# Design review: a minibinder against alpha-ketoglutarate decarboxylase

The binder covers an exposed strand and its flanking helices on alpha-ketoglutarate decarboxylase from Pseudomonadota. A largely hydrophobic patch lies on one side of the strand, and a surface of arginines, tyrosines and a glutamate lies on the other.

Target sequence, possibly a single domain of the enzyme: MKLTSWIRQGVKRVVMCSGKVYYDLLEQRRKNDQKDVAIVRIEQLYPFPHQAMQEVLKQYAHVHDFVWCQEEPLNQGAWYCSQHHFREVIPFGSALRYAGRPASASPAVGYMSVHQKQQQDLVNDALNVD

Starting sequence of the 76-residue minibinder: GSNFTLIYVDNPADPGNPREDRLLELIRQAARSNRNLGADAAGRRLYRRIIEEAAAEVGMSPAEARRLARRKLVVQ

Co-folded model of the target and the binder:
Amino acid sequence: MKLTSWIRQGVKRVVMCSGKVYYDLLEQRRKNDQKDVAIVRIEQLYPFPHQAMQEVLKQYAHVHDFVWCQEEPLNQGAWYCSQHHFREVIPFGSALRYAGRPASASPAVGYMSVHQKQQQDLVNDALNVD
Amino acid sequence: GSNFTLIYVDNPADPGNPREDRLLELIRQAARSNRNLGADAAGRRLYRRIIEEAAAEVGMSPAEARRLARRKLVVQ
């Protein structure tokens, strides 16, 4: 199956994620009519789907900026244990960075307003290509 | 577990719409309940049926739904 490269030429960043943060990313991108970030959601990380991800990322071979986005604190989500898998499937020489909550001893914050602010911050961090 | 893989690919040039979002969510929910969808011919037939049933629920033709799933989802 051939994919047309013109559809993907405007993409400057690929945001990879798992779980429901996908919908936060999608909603914000749509709200802002943002055209330069693609979102790739991986349903199951274990075992890591190397072959499927390599196939997906072929359409983004021109992209040099990759972000892993997670809702969990740095030390409690997939970044810590799956980062090497992400590096193996993204284009050679591209940058890979983290957008998510900082490391924490507890996965929960005590206040809804802080939780919502952190969620907005990580979504902004993932999507803003500046 | 099985070697089930589901990956969403969301290009900004293909932004979708609420009906498409609902279709994809119905497929995801059914896929999570059936961990063998990419494993063999029986699993692939079930996946196709899941797509067709989701299409009926949202008022989309089976052909349209299959094209959307091929564009936005990878199942292996």

All structures and outcomes here are computational predictions, and none has been tested experimentally. Each design is made from and compared with the parent sequence, meaning the best one up to that point.

## Asn11Met

Binder Asn11, in the loop after the first strand, hydrogen bonds to target Tyr60. Methionine here is predicted to be very harmful. It packs against target Thr4, Ile7 and Arg8, and its backbone bonds to Arg29, but the Tyr60 bond is gone. The new packing apparently cannot replace that polar contact.

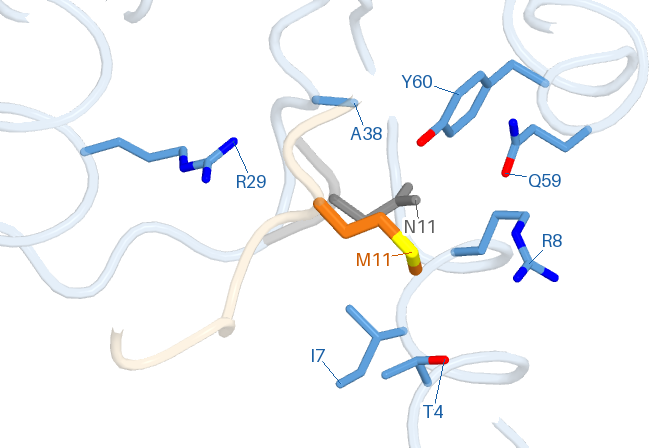
Asn11Met near target Thr4, Ile7, Arg8 and Tyr60, with the old side chain in gray, the new one in orange and target residues in blue. These views use one predicted model apiece and draw its polar contacts as dashes; the text follows the consensus of the predictions, so the two can differ.

## Asp21Thr

In the binder's first helix, Asp21 forms a salt bridge with target Arg30. With threonine, the modelled interaction gets much weaker. Thr21 only grazes target Tyr23, and losing the charge pair is the likely cost.

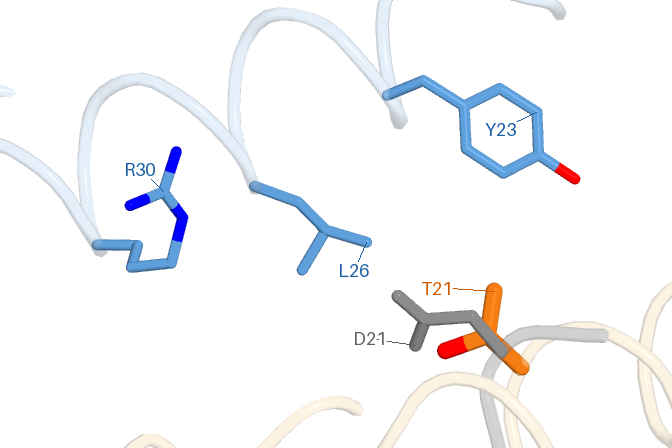
Asp21Thr with target Tyr23, Leu26 and Arg30.

## Pro12Asn/Arg32Tyr

The binder's loop residue Pro12 nestles among target Val11, Arg29, Lys35, Val37 and Ala38, while its first-helix Arg32 forms a salt bridge with target Glu43. The pair is computed to be strongly unfavorable. Asn12 and Tyr32 make only glancing contact, with target Arg29 and Gln44 respectively. Either the lost packing or the lost bridge could be responsible.

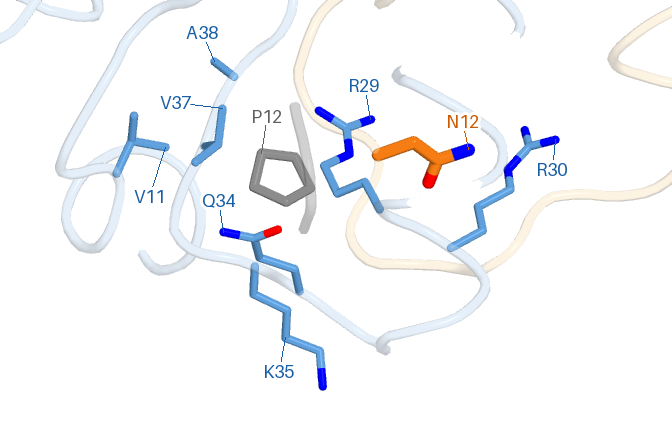
Pro12Asn among target Val11, Arg29, Lys35, Val37 and Ala38.

## Val9Leu

Val9, on the binder's first strand, rests against target Val56 and Tyr60. Leucine is predicted to be deleterious, though less so than the preceding substitutions. It keeps Tyr60 but loses Val56, suggesting that compact, beta-branched valine fits this strand position better.

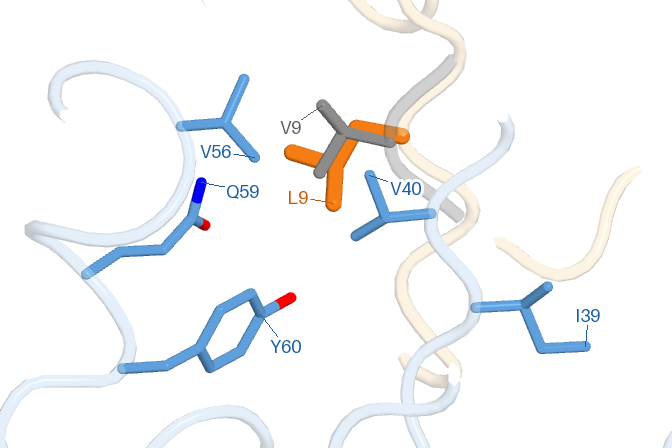
Val9Leu beside target Val40, Val56 and Tyr60.

## Phe4Leu/Arg28Tyr

The binder's loop residue Phe4 hardly reaches target Gln44. Its first-helix Arg28 forms a salt bridge with target Glu43, close to the like-charged target Arg41. The modelled interaction becomes far weaker. Leu4 remains peripheral, while Tyr28 lies against Arg41 and Glu43 and hydrogen bonds to the latter. A neutral bond may be a poor replacement for the bridge, although neither substitution is tested alone.

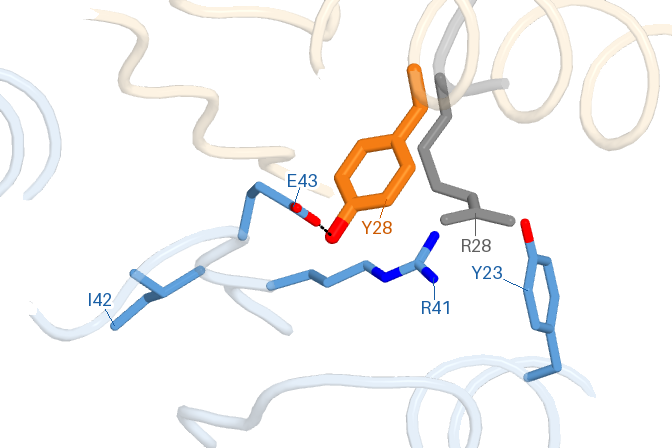
Arg28Tyr with target Tyr23, Arg41 and Glu43.

## Leu6Asn/Arg28Asp

Both binder positions engage target Glu43: first-strand Leu6 through packing and a backbone hydrogen bond, Arg28 through its salt bridge. This design is predicted to be highly deleterious. Asn6 keeps leucine's contacts and adds a hydrogen bond to Glu43, but Asp28 now meets target Leu26 and pairs with Arg30. The charge reversal may displace the helix, though its share of the loss is not isolated.

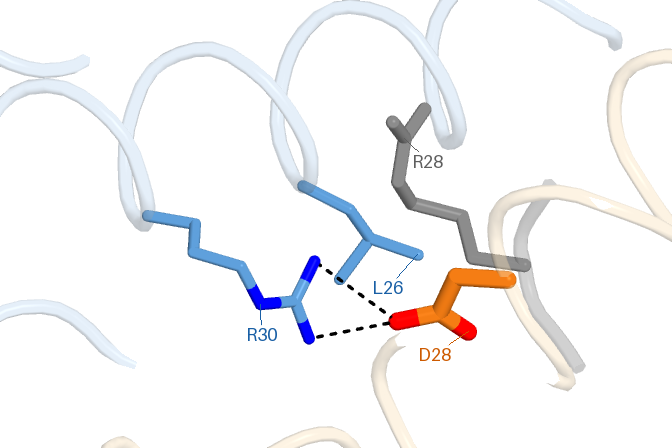
Arg28Asp near target Leu26 and Arg30, with the old binder laid onto the new pose.

## Leu6Asp

Here binder Leu6, paired backbone to backbone with target Glu43, changes alone. Aspartate is computed to be very unfavorable. The binder can no longer be placed reliably, perhaps because aspartate suits strands poorly and brings a negative charge next to Glu43.

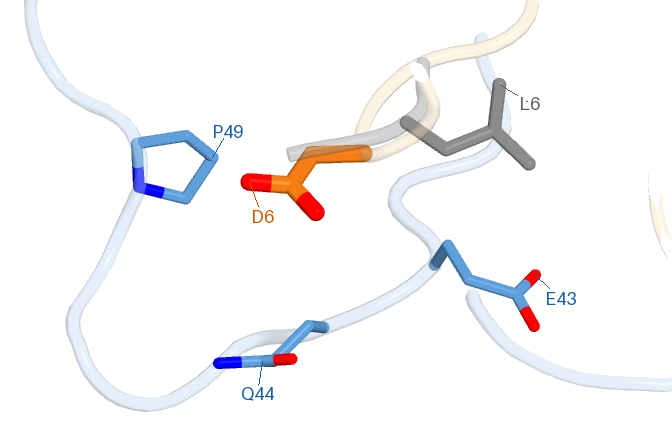
Leu6Asp with target Glu43, Gln44 and Pro49.

## Asn17Gln

Asn17 sits in a binder loop and just brushes target Arg30. Lengthening it to glutamine makes the modelled interaction much weaker. Gln17 is equally marginal, so its own contacts do not explain the result. Among other shifts, the backbone of binder Pro15 loses its bond to Arg30, which may signal a disturbed loop.

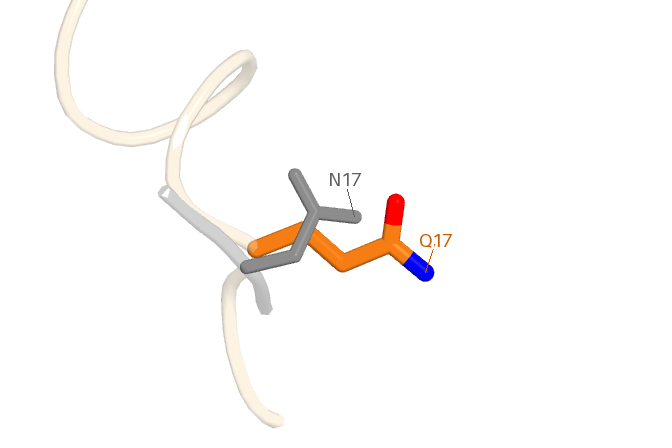
Asn17Gln, with no target residue close enough to be drawn.

## Gly16Pro/Ala39Arg

Both positions lie in binder loops, where Gly16 skims target Arg30 and Ala39 has no consistent target contact. The combination is predicted to be beneficial, and it becomes the parent sequence. Pro16 packs against Arg30, while Arg39 finds no steady partner. Binder Asp10 gains packing with target Leu26 and a salt bridge to Arg30, giving up its bond to Tyr22 and its packing with Ile39. The binder's Pro15 bond disappears here too, so it seems dispensable. Proline may stiffen the loop in a useful shape, but a contribution from Arg39 cannot be excluded.

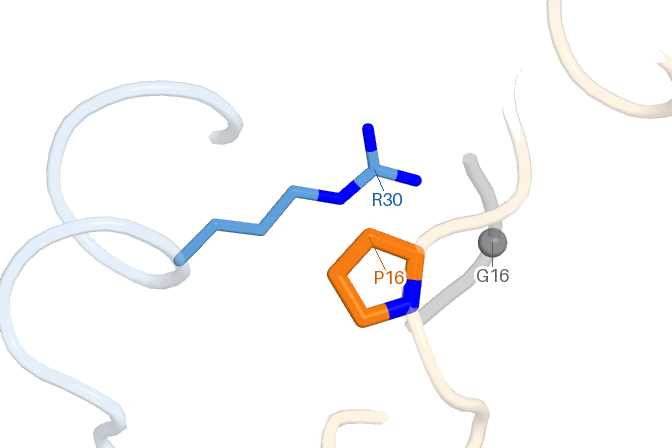
Gly16Pro beside target Arg30.

## Tyr8Met

In the new parent sequence, first-strand Tyr8 lies against target Arg41 and shares a backbone hydrogen bond with it. Methionine is predicted to be helpful and is carried forward. Met8 preserves the backbone bond and packs against target Tyr22 instead. Its flexible, nonpolar side chain plausibly adapts better to that ring.

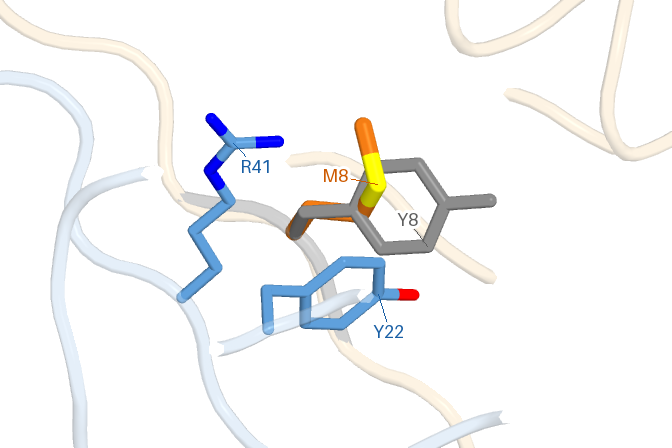
Tyr8Met with target Tyr22 and Arg41.

## Arg71Trp

Arg71, in the binder's third helix, has only slight contact with target Arg8. Tryptophan is computed to be strongly unfavorable. It reaches target Lys2, while binder Val9 loses target Tyr60 and binder Gln76 loses a bond to the backbone of target Gln51. The bulky ring may gain its peripheral contact by unsettling others.

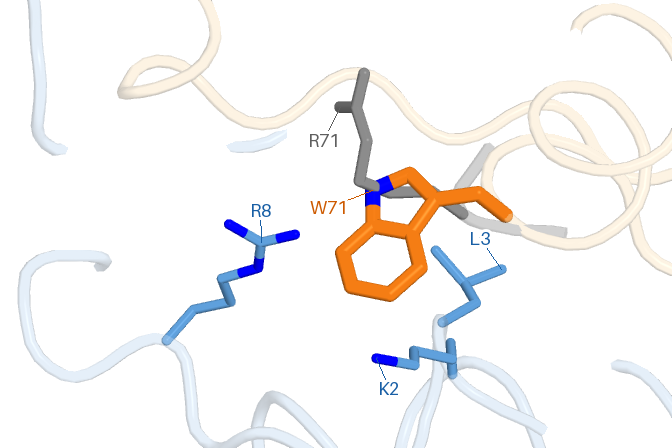
Arg71Trp near target Lys2, Leu3 and Arg8.

## Ser2His

Near the binder's amino terminus, Ser2 makes no lasting contact with the target. Histidine is predicted to be neutral and is not retained. It also finds no partner, which probably explains the lack of effect.

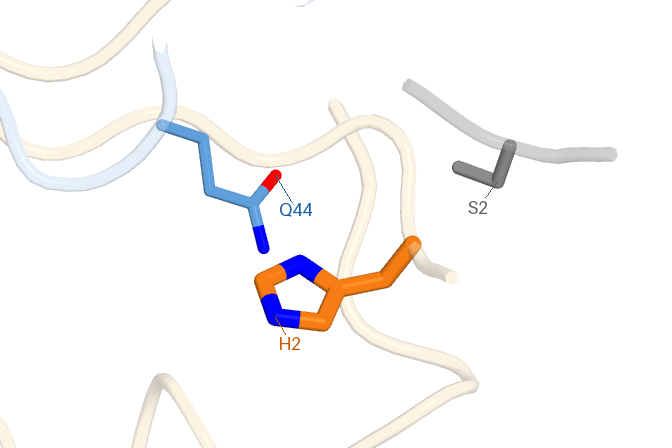
Ser2His and target Gln44, with the old binder laid onto the new pose.

## Asp10Phe

Asp10 ends the binder's first strand, touching target Leu26 and forming salt bridges with Arg29 and Arg30. The modelled interaction gets far weaker with phenylalanine. The ring packs against target Tyr22, Leu26 and Ile39, and the backbone bonds to Arg29 and Ile39 survive, but both bridges vanish. Charge appears to matter more here than added hydrophobic contact.

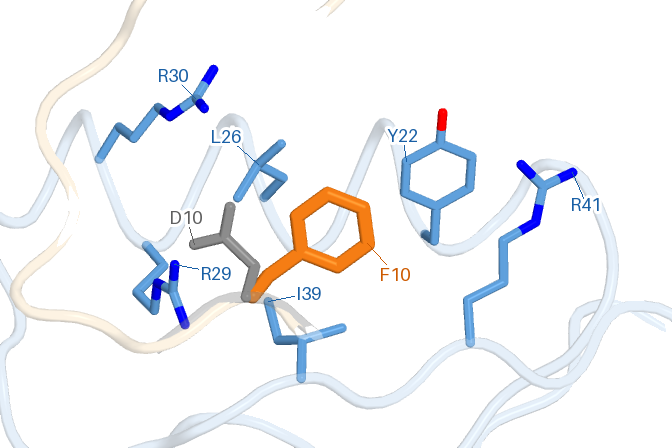
Asp10Phe among target Tyr22, Leu26, Arg29, Arg30 and Ile39.

## Ile7Trp

From the first strand, binder Ile7 fits against target Pro49, Ala52, Met53 and Val56. Tryptophan is predicted to be very harmful. No dependable binding arrangement emerges, probably because the ring is too large for this hydrophobic site.

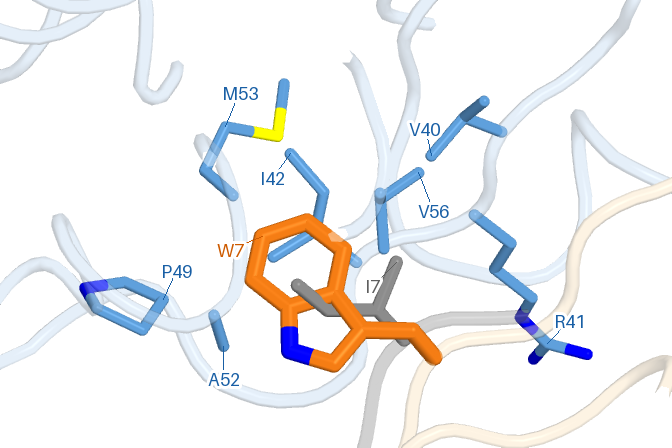
Ile7Trp facing target Pro49, Ala52, Met53 and Val56.

## Asp10Leu/Arg71Trp

This design replaces binder Asp10, the partner of target Arg29 and Arg30, together with binder Arg71, on the fringe near target Arg8. The pair is computed to be highly unfavorable, and the binder's position is left uncertain. Leucine cannot form the salt bridges, but Arg71Trp is already very harmful alone in the predictions, so leucine's own effect is unknown.

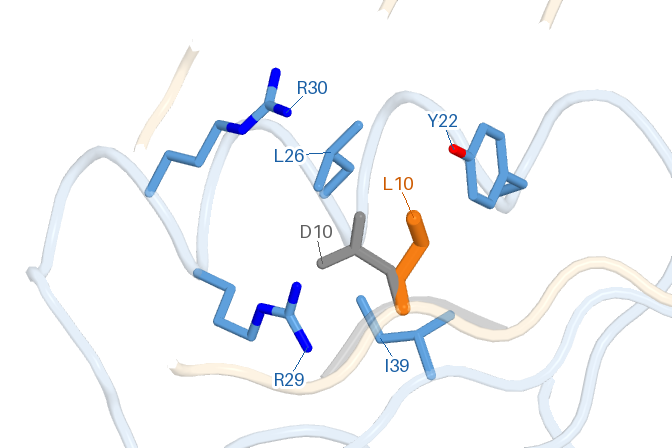
Asp10Leu with target Tyr22, Leu26, Arg29, Arg30 and Ile39.

## Ala13Thr

In the parent sequence, the binder's loop residue Ala13 has no persistent target contact. Threonine is predicted to be harmless but no improvement, and it is not kept. It lightly touches target Arg8. Binder Asn11 gains a backbone bond to target Arg29 while binder Val9 loses target Tyr60, changes that may offset each other.

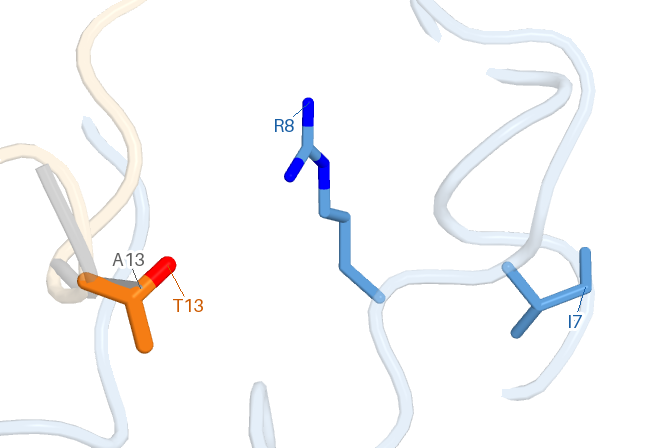
Ala13Thr near target Ile7 and Arg8.

## Tyr8Met/Gly16Pro/Ala39Arg and what the target wants

The best design overall carries these three substitutions. Its interface is modelled with confidence, and its predicted interaction is far stronger than that of the starting design.

Final sequence: GSNFTLIMVDNPADPPNPREDRLLELIRQAARSNRNLGRDAAGRRLYRRIIEEAAAEVGMSPAEARRLARRKLVVQ

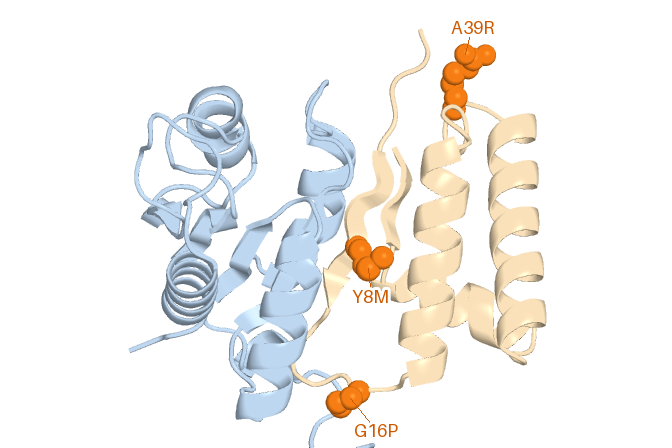
The final complex, with the target in pale blue, the binder in pale orange and the side chains of Tyr8Met/Gly16Pro/Ala39Arg as orange spheres.

The predictions favor a binder strand whose positions 6, 8 and 10 pair through the backbone with target Glu43, Arg41 and Ile39. Along it they favor moderately sized nonpolar side chains: Leu6, Ile7 and Val9, the latter two facing the patch around target Val56, and Met8 against target Tyr22.

Around that strand, they favor complementary charges, with binder Asp10 facing target Arg29 and Arg30 and binder Asp21 also meeting Arg30. Binder Arg28 and Arg32 pair with target Glu43, although their support comes only from double substitutions. In the binder loop, the preferred arrangement has polar Asn11 bonding to target Gln59 and Tyr60, with prolines at 12 and 16 supplying packing, neither tested alone.

The predictions disfavor extra bulk at binder positions 7 and 9, an acid at 6, tryptophan at 71, and trading salt bridges for neutral contacts. Even a conservative change at a position with little contact, such as Asn17Gln, can carry a large computed cost.